The target was a phage tail protein from Oscillospiraceae: MSKKGKIKLDIGTRSFYMDGVKRSGGYIQEETKAVNGILRNISGKAAEIFQFSGRIAPSDKAYAWAALSENGGKTINFTADGVLYSGYILSEIEMDFQPDRMIGSLMIKLRGAE
The starting binder was an antibody Fv, given as its heavy chain (HC) and light chain (LC), each numbered sequentially: VH: EVQLVESGGGLVQPGGSLRLSCATSGYSFRSYSIHWVRQAPGKGLEWVASIDPVEDIINYNQRFKGRFTISLDKSKRTAYLQMNSLRAEDTAVYYCASSAFYKLEYWGQGTLVTVSS VL: DIQMTQSPSSLSASVGDRVTITCRASQSLDNGYNFLVHWYQQKPGKAPKVLISYISRLQSGVPSRFSGSGSGTDFTLTISSLQPEDFATYYCQHYRKKLLTFGQGTKVEIK
Every structure and every effect on binding reported here came from computation, and none was measured at the bench.

The first mutant carried LC N34V, in CDR-L1. Asn34 made no steady contact with the target in the starting model. The mutation was predicted to leave the binder's hold on the target tighter than that of the starting design, and it was carried forward as the incumbent. Val34 made no steady contact either, but the modelled pose shifted: HC Ala100 now packed on target Gly73, and HC Phe101 reached target Trp65 and Ser69. HC Ser31 lost its hydrogen bonds to the target backbone at Gly112 and Ala113. The gain therefore appeared to be indirect, perhaps because a nonpolar side chain suited this spot better than a polar one with no partner.

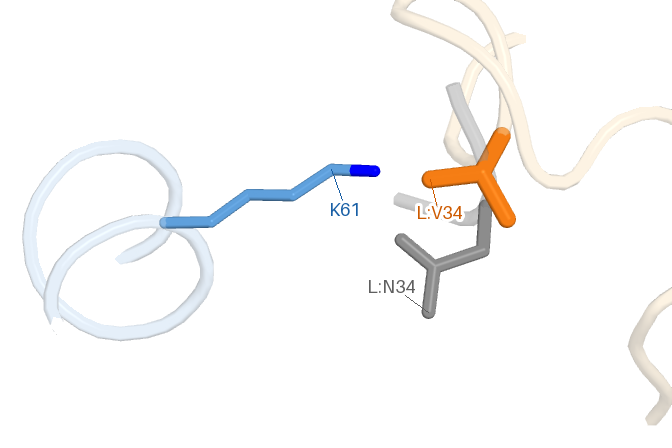
LC N34V in close-up, with the old side chain in gray, the new one in orange and target Lys61 in blue. Only one of the repeated predictions is pictured each time, with dashes for its possible hydrogen bonds; the text counts only contacts that most of the models share.

The next mutant combined HC S33Y/HC A100V/LC F35Y. In the incumbent, HC Ser33 in CDR-H1 had no steady contact, HC Ala100 in CDR-H3 packed on target Gly73, and LC Phe35 in CDR-L1 packed on target Lys61 and Trp65. With these mutations made, the binder was expected to bind the target better, and the triple mutant became the incumbent. HC Tyr33 hydrogen-bonded to target Glu92 and Arg111 and also packed on Arg111, while HC Val100 kept the contact with Gly73. LC Tyr35 showed no steady contact in this model. The most visible addition was Tyr33, whose hydroxyl and ring gave it both polar and packing contacts, but the three mutations were not separated and none can be credited alone.

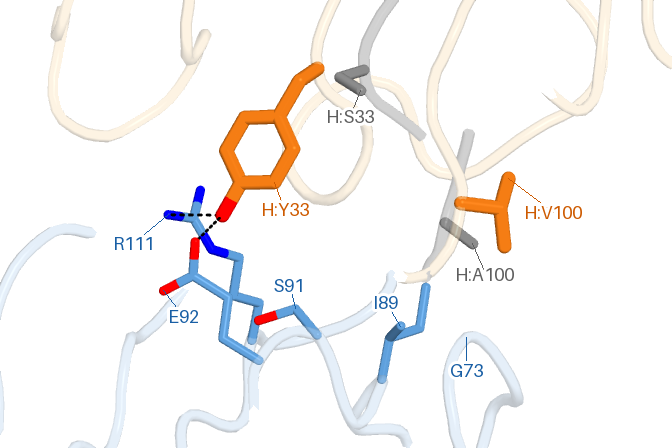
HC A100V and S33Y in close-up, with target Gly73, Ile89, Ser91, Glu92 and Arg111.

LC Y54I was then made in CDR-L2, where Tyr54 packed on target Trp65. It seemed from the predictions that this mutant bound the target much less strongly than the incumbent, which was retained. Ile54 made only marginal contact with Trp65, Leu68 and Ser69. Elsewhere, the salt bridge between HC Glu55 and target Arg111 was lost. A likely reason is that isoleucine has no aromatic ring to lay against the tryptophan.

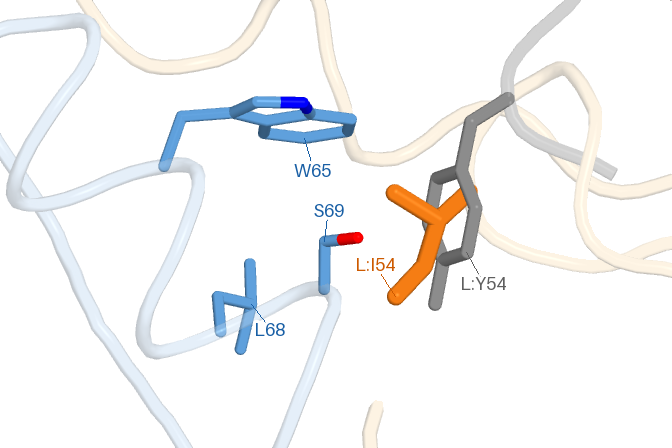
LC Y54I in close-up, with target Trp65, Leu68 and Ser69.

LC G32T returned to CDR-L1. Gly32 had no side chain to offer, and its only contact was a hydrogen bond from its own backbone to target Lys61. The mutation was predicted to leave the hold on the target tighter than the incumbent's, and it was carried forward. The Thr32 side chain packed on target Trp65 and hydrogen-bonded to the target backbone at Ile93 and Met95, and a backbone-to-backbone hydrogen bond with Met95 formed as well. The neighboring LC Asn31 gained contacts with target Lys61, Met95 and Asp96, while LC Tyr33 lost its own. Threonine probably helped by bringing a small side chain that could both pack and hydrogen-bond.

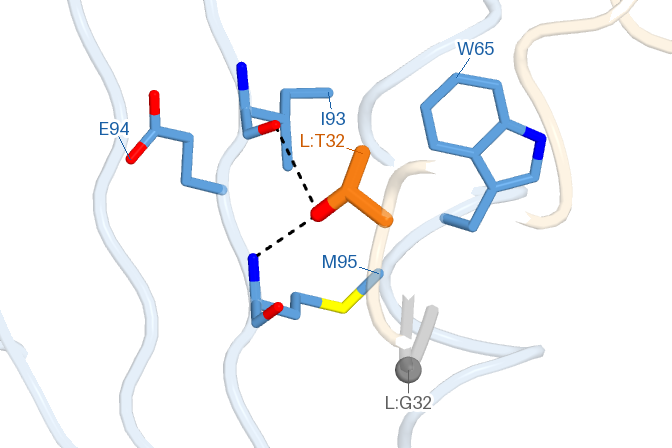
LC G32T in close-up, the old binder laid onto the new pose, with target Trp65, Ile93, Glu94 and Met95.

HC S28Y was made at the start of CDR-H1. Ser28 packed on target Ala113, and its side chain hydrogen-bonded to the backbone of target Glu114. With Tyr at this position, the binder was expected to bind the target far worse, so the incumbent stood. Yet Tyr28 itself was well occupied: it hydrogen-bonded to target Glu48 and packed on Gly112, Ala113 and Glu114. The local contacts thus did not explain the result. The losses lay elsewhere, in the HC Glu55 salt bridge with target Arg111 and the packing of HC Phe101 on target Trp65, and the bulk of tyrosine may have caused them.

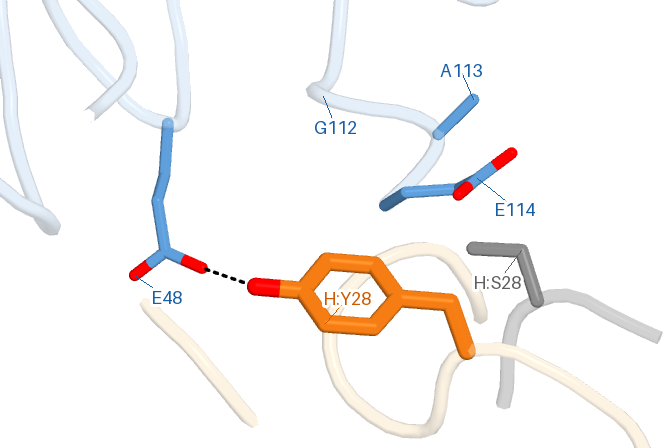
HC S28Y in close-up, with target Glu48, Gly112, Ala113 and Glu114.

HC S99L changed a CDR-H3 residue that had no steady contact with the target. It seemed from the model that this mutant would bind about as strongly as the incumbent, which was kept. Leu99 touched nothing on the target either. Two light-chain contacts disappeared, one from Thr32 to the backbone of target Ile93 and one from Arg57 to target Ser69, without a noticeable predicted cost. A side chain that does not meet the target would be expected to matter little.

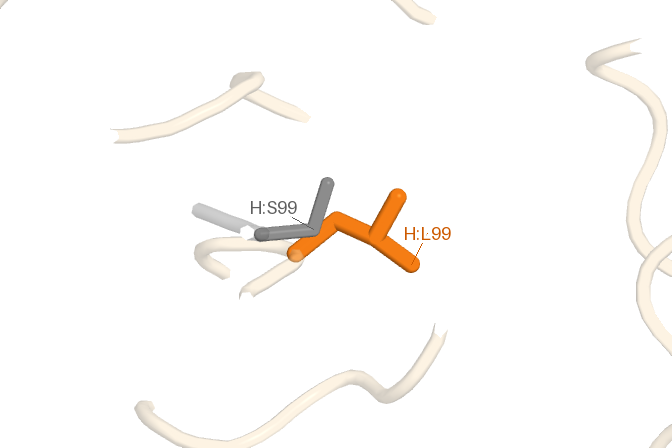
HC S99L in close-up; no target residue is close enough to be drawn.

HC R30Y, also in CDR-H1, replaced an arginine that formed a salt bridge with target Glu114. The mutation was predicted to leave the binder's hold on the target much looser than the incumbent's, and it was not kept. Tyr30 packed instead on target Ile28, Ala46 and Ala47, and LC Asn31 lost its contacts with target Lys61 and Met95. The new nonpolar packing apparently did not make up for the loss of a positive charge beside an acidic residue.

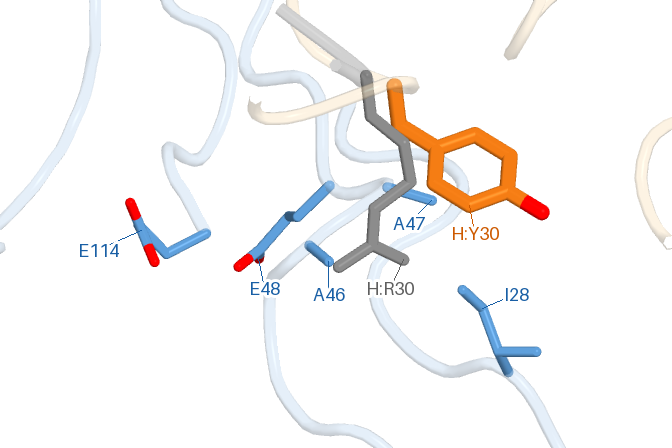
HC R30Y in close-up, with target Ile28, Ala46, Ala47, Glu48 and Glu114.

LC N31T tested the CDR-L1 residue next to Thr32. Asn31 hydrogen-bonded through its backbone to target Lys61 and through its side chain to target Asp96 and the backbone of Phe97, and it packed on Met95 and Asp96. With this mutation made, the binder was expected to bind the target far worse, and the incumbent was retained. Thr31 only grazed Asp96 and Phe97. The shorter side chain, which lacks the amide of asparagine, probably could not maintain the same hydrogen bonds.

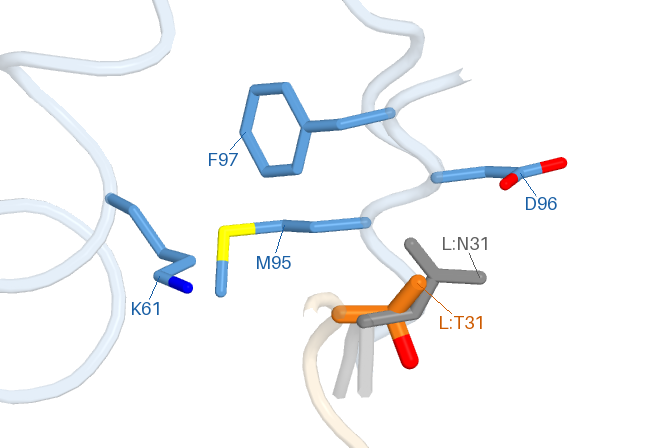
LC N31T in close-up, with target Lys61, Met95, Asp96 and Phe97.

The following mutant combined HC S28Y/HC R30Y/LC T32G. In the incumbent, Ser28 touched target Ala113 and the Glu114 backbone, Arg30 paired with Glu114, and LC Thr32 packed on Trp65 and hydrogen-bonded to the backbone of Ile93 and Met95. It seemed from the predictions that the triple mutant bound much less strongly than the incumbent, which stayed in place. The pose shifted. Tyr28 hydrogen-bonded to the backbone of target Ala46 and packed on Gly112, Ala113 and Glu114; Tyr30 packed on Ile28, with a hydrogen bond from its backbone to Arg111. LC Gly32 made only slight contact with Lys61 and Met95. Loss of the Arg30 charge and of the Thr32 side chain may both have contributed, but their shares cannot be told apart here.

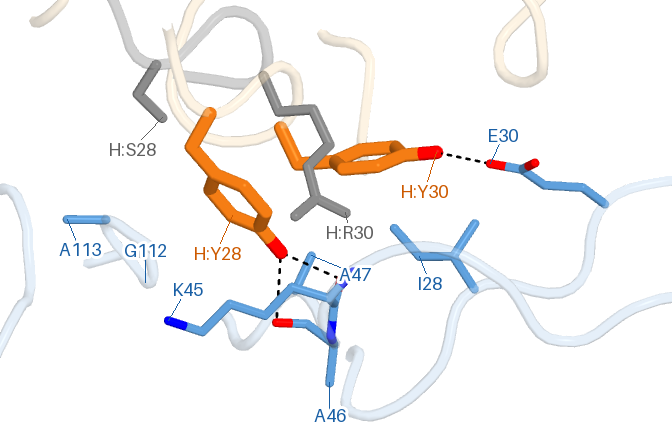
HC S28Y and R30Y in close-up, with target Ile28, Glu30, Lys45, Ala46, Ala47, Gly112 and Ala113.

LC Y35T was made in CDR-L1, where Tyr35 by now packed on target Lys61 and Trp65. The mutation was predicted to leave the hold on the target much looser than the incumbent's, and it was dropped. Thr35 made no steady contact, the pose shifted, and HC Phe101 also came away from target Trp65. Threonine is smaller and has no aromatic ring, so it probably could not fill the place of tyrosine beside the tryptophan.

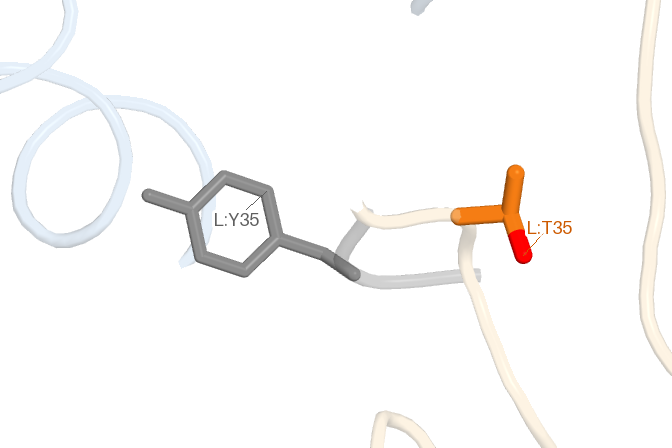
LC Y35T in close-up, the old binder laid onto the new pose; no target residue is close enough to be drawn.

HC S28Y/HC R30Y/LC Y54I was tested next. The residues replaced were Ser28, in contact with target Ala113 and the Glu114 backbone; Arg30, paired with Glu114; and LC Tyr54, packed on Trp65. With all three mutations made, the binder was expected to bind the target worse, and the incumbent was kept. Tyr28 hydrogen-bonded to the backbone of target Ala47 and packed on Ala47, Ala113 and Glu114. Tyr30 packed on Ile28 and Ala47 and hydrogen-bonded to Glu30, and its backbone hydrogen-bonded to Arg111. Ile54 packed on Trp65 and Ser69. Despite these contacts, the pose shifted and the HC Glu55 salt bridge with target Arg111 was lost. Losing charge pairs on the heavy-chain side may have outweighed the new packing, although the mutations were not separated.

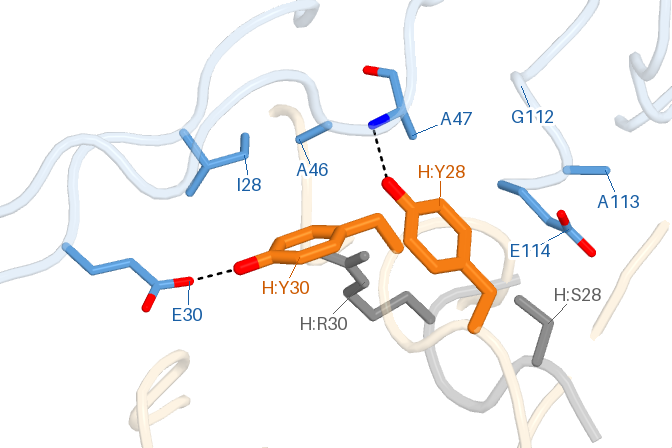
HC S28Y and R30Y in close-up, with target Ile28, Glu30, Ala46, Ala47, Gly112, Ala113 and Glu114.

HC Y33M/HC F101A/LC V34Q changed three loops at once. HC Tyr33 hydrogen-bonded to target Glu92 and packed on Arg111. HC Phe101, in CDR-H3, packed on Trp65, Ser69, Gly72, Gly73, Ser91, Glu92 and Ile93. LC Val34 lay only at the edge of Lys61. It seemed from the model that this mutant bound the target much less strongly than the incumbent, which was retained. Met33 and Gln34 made no steady contact, and Ala101 brushed only Leu90 and Ser91. The largest visible loss was that of the Phe101 ring, which alanine is too small to replace, but the other two mutations may have contributed.

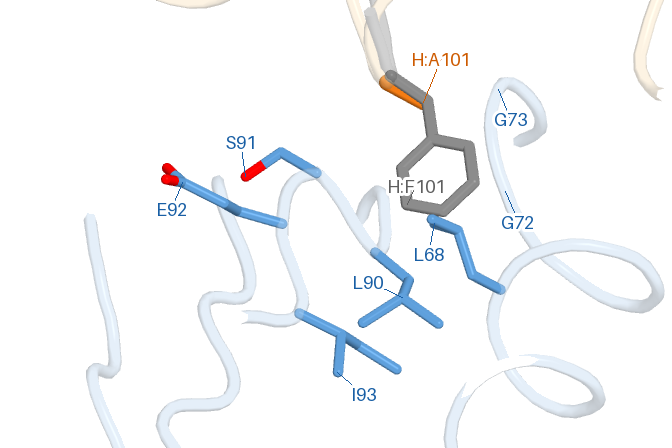
HC F101A in close-up, with target Leu68, Gly72, Gly73, Leu90, Ser91, Glu92 and Ile93.

HC S28D/HC F101W/HC Y102F left the light chain untouched. Ser28 and Phe101 had the contacts already described, and Tyr102 packed on target Glu92 and hydrogen-bonded through its side chain to the backbone of Ile93. The combination was predicted to leave the binder's hold on the target much looser than the incumbent's, and it was rejected. The model did not settle on a dependable placement for the mutant, so no new contacts can be described. Phenylalanine lacks the hydroxyl of Tyr102, and aspartate would put a negative charge near target Glu114; either could have hurt, but the contacts do not settle the matter.

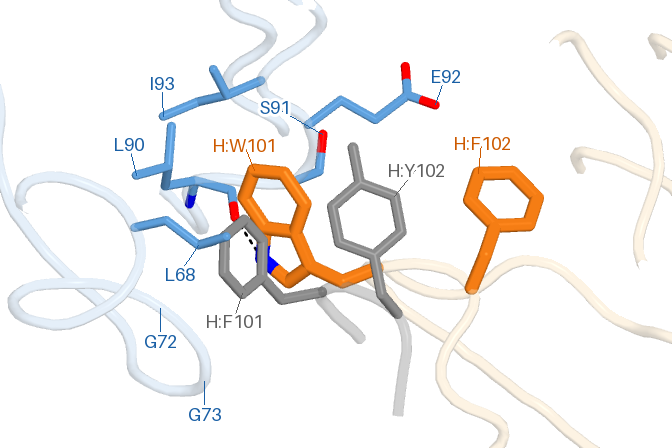
HC F101W and Y102F in close-up, with target Leu68, Gly72, Gly73, Leu90, Ser91, Glu92 and Ile93.

LC R57Q was made in CDR-L2. Arg57 packed on target Ser69 and hydrogen-bonded to both its side chain and its backbone. With Gln in its place, the binder was expected to bind the target far worse, and the incumbent stood. Gln57 still packed on Ser69 but lost both hydrogen bonds, and HC Phe101 moved off Trp65 and Ser69 toward Leu68 and Leu90. Glutamine is shorter than arginine and uncharged, which probably made it a poorer anchor.

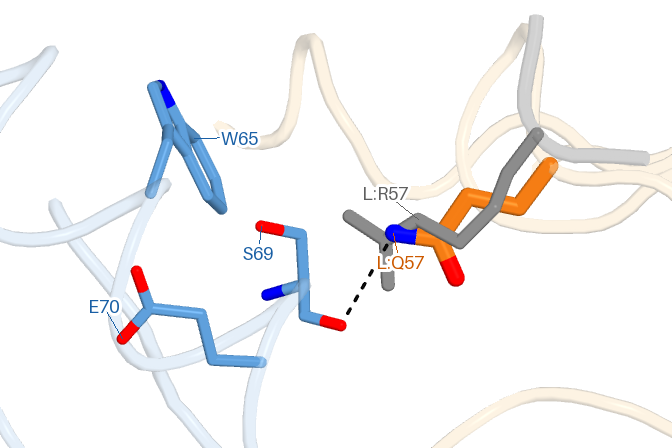
LC R57Q in close-up, with target Trp65, Ser69 and Glu70.

HC S28T/HC V100K/LC Y35F followed. Ser28 touched target Ala113 and the Glu114 backbone, Val100 packed on Gly73, and LC Tyr35 packed on Lys61 and Trp65. It seemed from the predictions that this mutant bound the target much less strongly than the incumbent, which was kept. Thr28 packed on Glu114 without the hydrogen bond, Lys100 packed on Ile89 instead of Gly73, and Phe35 held Trp65 but not Lys61. The pose shifted, costing the Tyr33 hydrogen bond to Glu92 and the Glu55 salt bridge with Arg111. A long, charged lysine may have fitted poorly where small nonpolar residues had packed on glycine, but the contacts do not single out one cause.

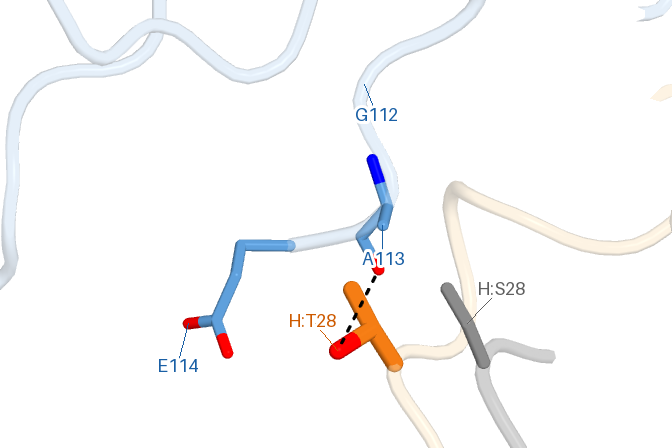
HC S28T in close-up, with target Gly112, Ala113 and Glu114.

LC V34K placed a lysine in CDR-L1, where Val34 had only fleeting contact with target Lys61. The mutation was predicted to leave the hold on the target much looser than the incumbent's, and it was set aside. Lys34 made no steady contact, Thr32 lost its backbone-to-backbone hydrogen bond with Met95, and Tyr35 no longer packed on Lys61. Repulsion between two positive charges is a plausible reason.

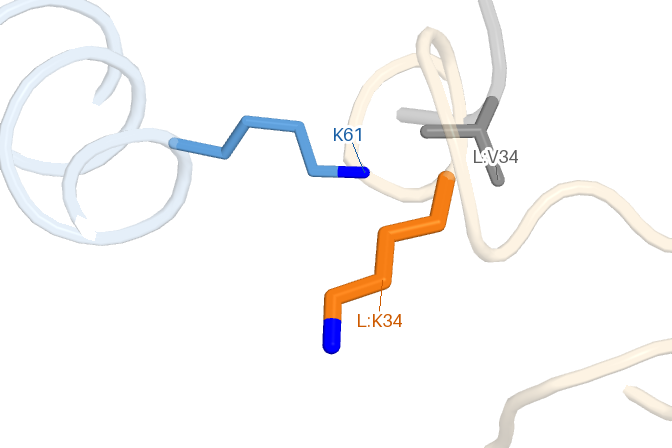
LC V34K in close-up, with target Lys61.

HC F29H was made in CDR-H1, at a phenylalanine without steady target contact. With this mutation, the binder was expected to bind the target about equally well, and the incumbent was not replaced. His29 packed on target Ile89 and Ala113, and HC Ser31 gained a hydrogen bond to Arg111. Against this, Ser28 lost its packing on Ala113, Tyr33 its packing on Arg111, and HC Val54 its packing on Glu48. The gains and losses may simply have offset each other.

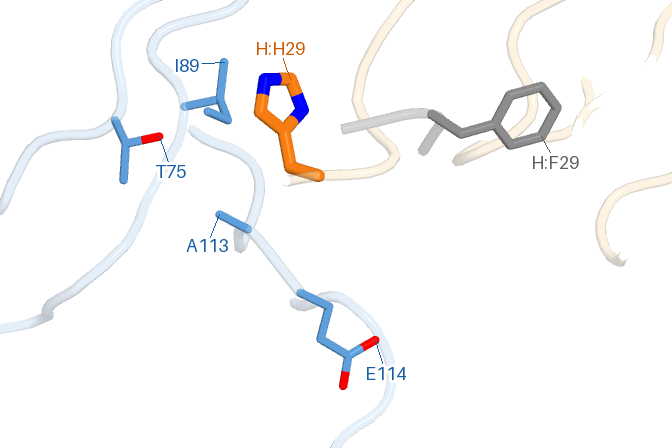
HC F29H in close-up, the old binder laid onto the new pose, with target Thr75, Ile89, Ala113 and Glu114.

The best design overall was therefore the mutant completed by LC G32T, which carried HC S33Y/HC A100V/LC G32T/LC N34V/LC F35Y and was predicted to bind far better than the starting Fv: VH: EVQLVESGGGLVQPGGSLRLSCATSGYSFRSYYIHWVRQAPGKGLEWVASIDPVEDIINYNQRFKGRFTISLDKSKRTAYLQMNSLRAEDTAVYYCASSVFYKLEYWGQGTLVTVSS VL: DIQMTQSPSSLSASVGDRVTITCRASQSLDNTYVYLVHWYQQKPGKAPKVLISYISRLQSGVPSRFSGSGSGTDFTLTISSLQPEDFATYYCQHYRKKLLTFGQGTKVEIK

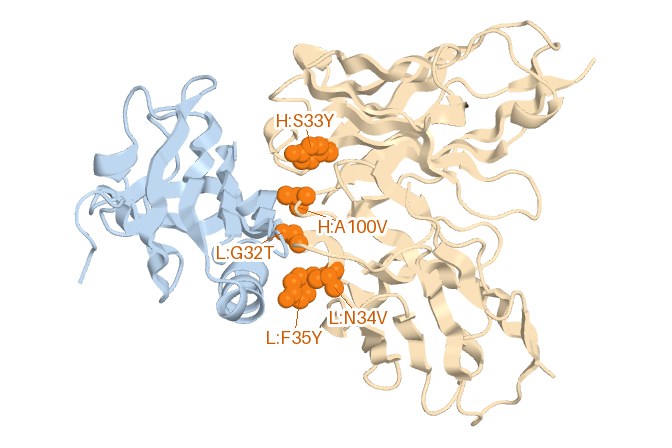
The whole final complex, with the target in pale blue, the binder in pale orange and the side chains that differ from the start as orange spheres.

For this target, the predictions favored a light chain that closes around Trp65 and the strand from Ile93 to Asp96. Position 32 wanted a small side chain able to pack and hydrogen-bond, as threonine did, and position 31 wanted asparagine. Positions 35 and 54 called for aromatic residues: threonine at 35 and isoleucine at 54 each failed alone, whereas the choice between tyrosine and phenylalanine at 35 was never isolated. Arg57 was favored for its hold on Ser69. At position 34, valine was preferred to asparagine and lysine, so added positive charge near Lys61 is best avoided.

On the heavy chain, the predictions favored a positive charge at position 30, facing the acidic Glu114, and a small serine at 28, where tyrosine alone was costly; threonine and aspartate were tried there only in combinations. Tyr33, Val100, Phe101 and Tyr102 appeared well suited to their sites, with Phe101 making the broadest contact, but each was changed only alongside other mutations, so their individual worth remains uncertain. Asp52 and Glu55, which pair with Arg111 (and Glu55 also with Lys109), and LC Lys98, which pairs with Glu92, were never mutated; their matching charges make them sensible to keep. Positions 29 and 99 tolerated the one substitution tried at each, and so seem the freest to vary.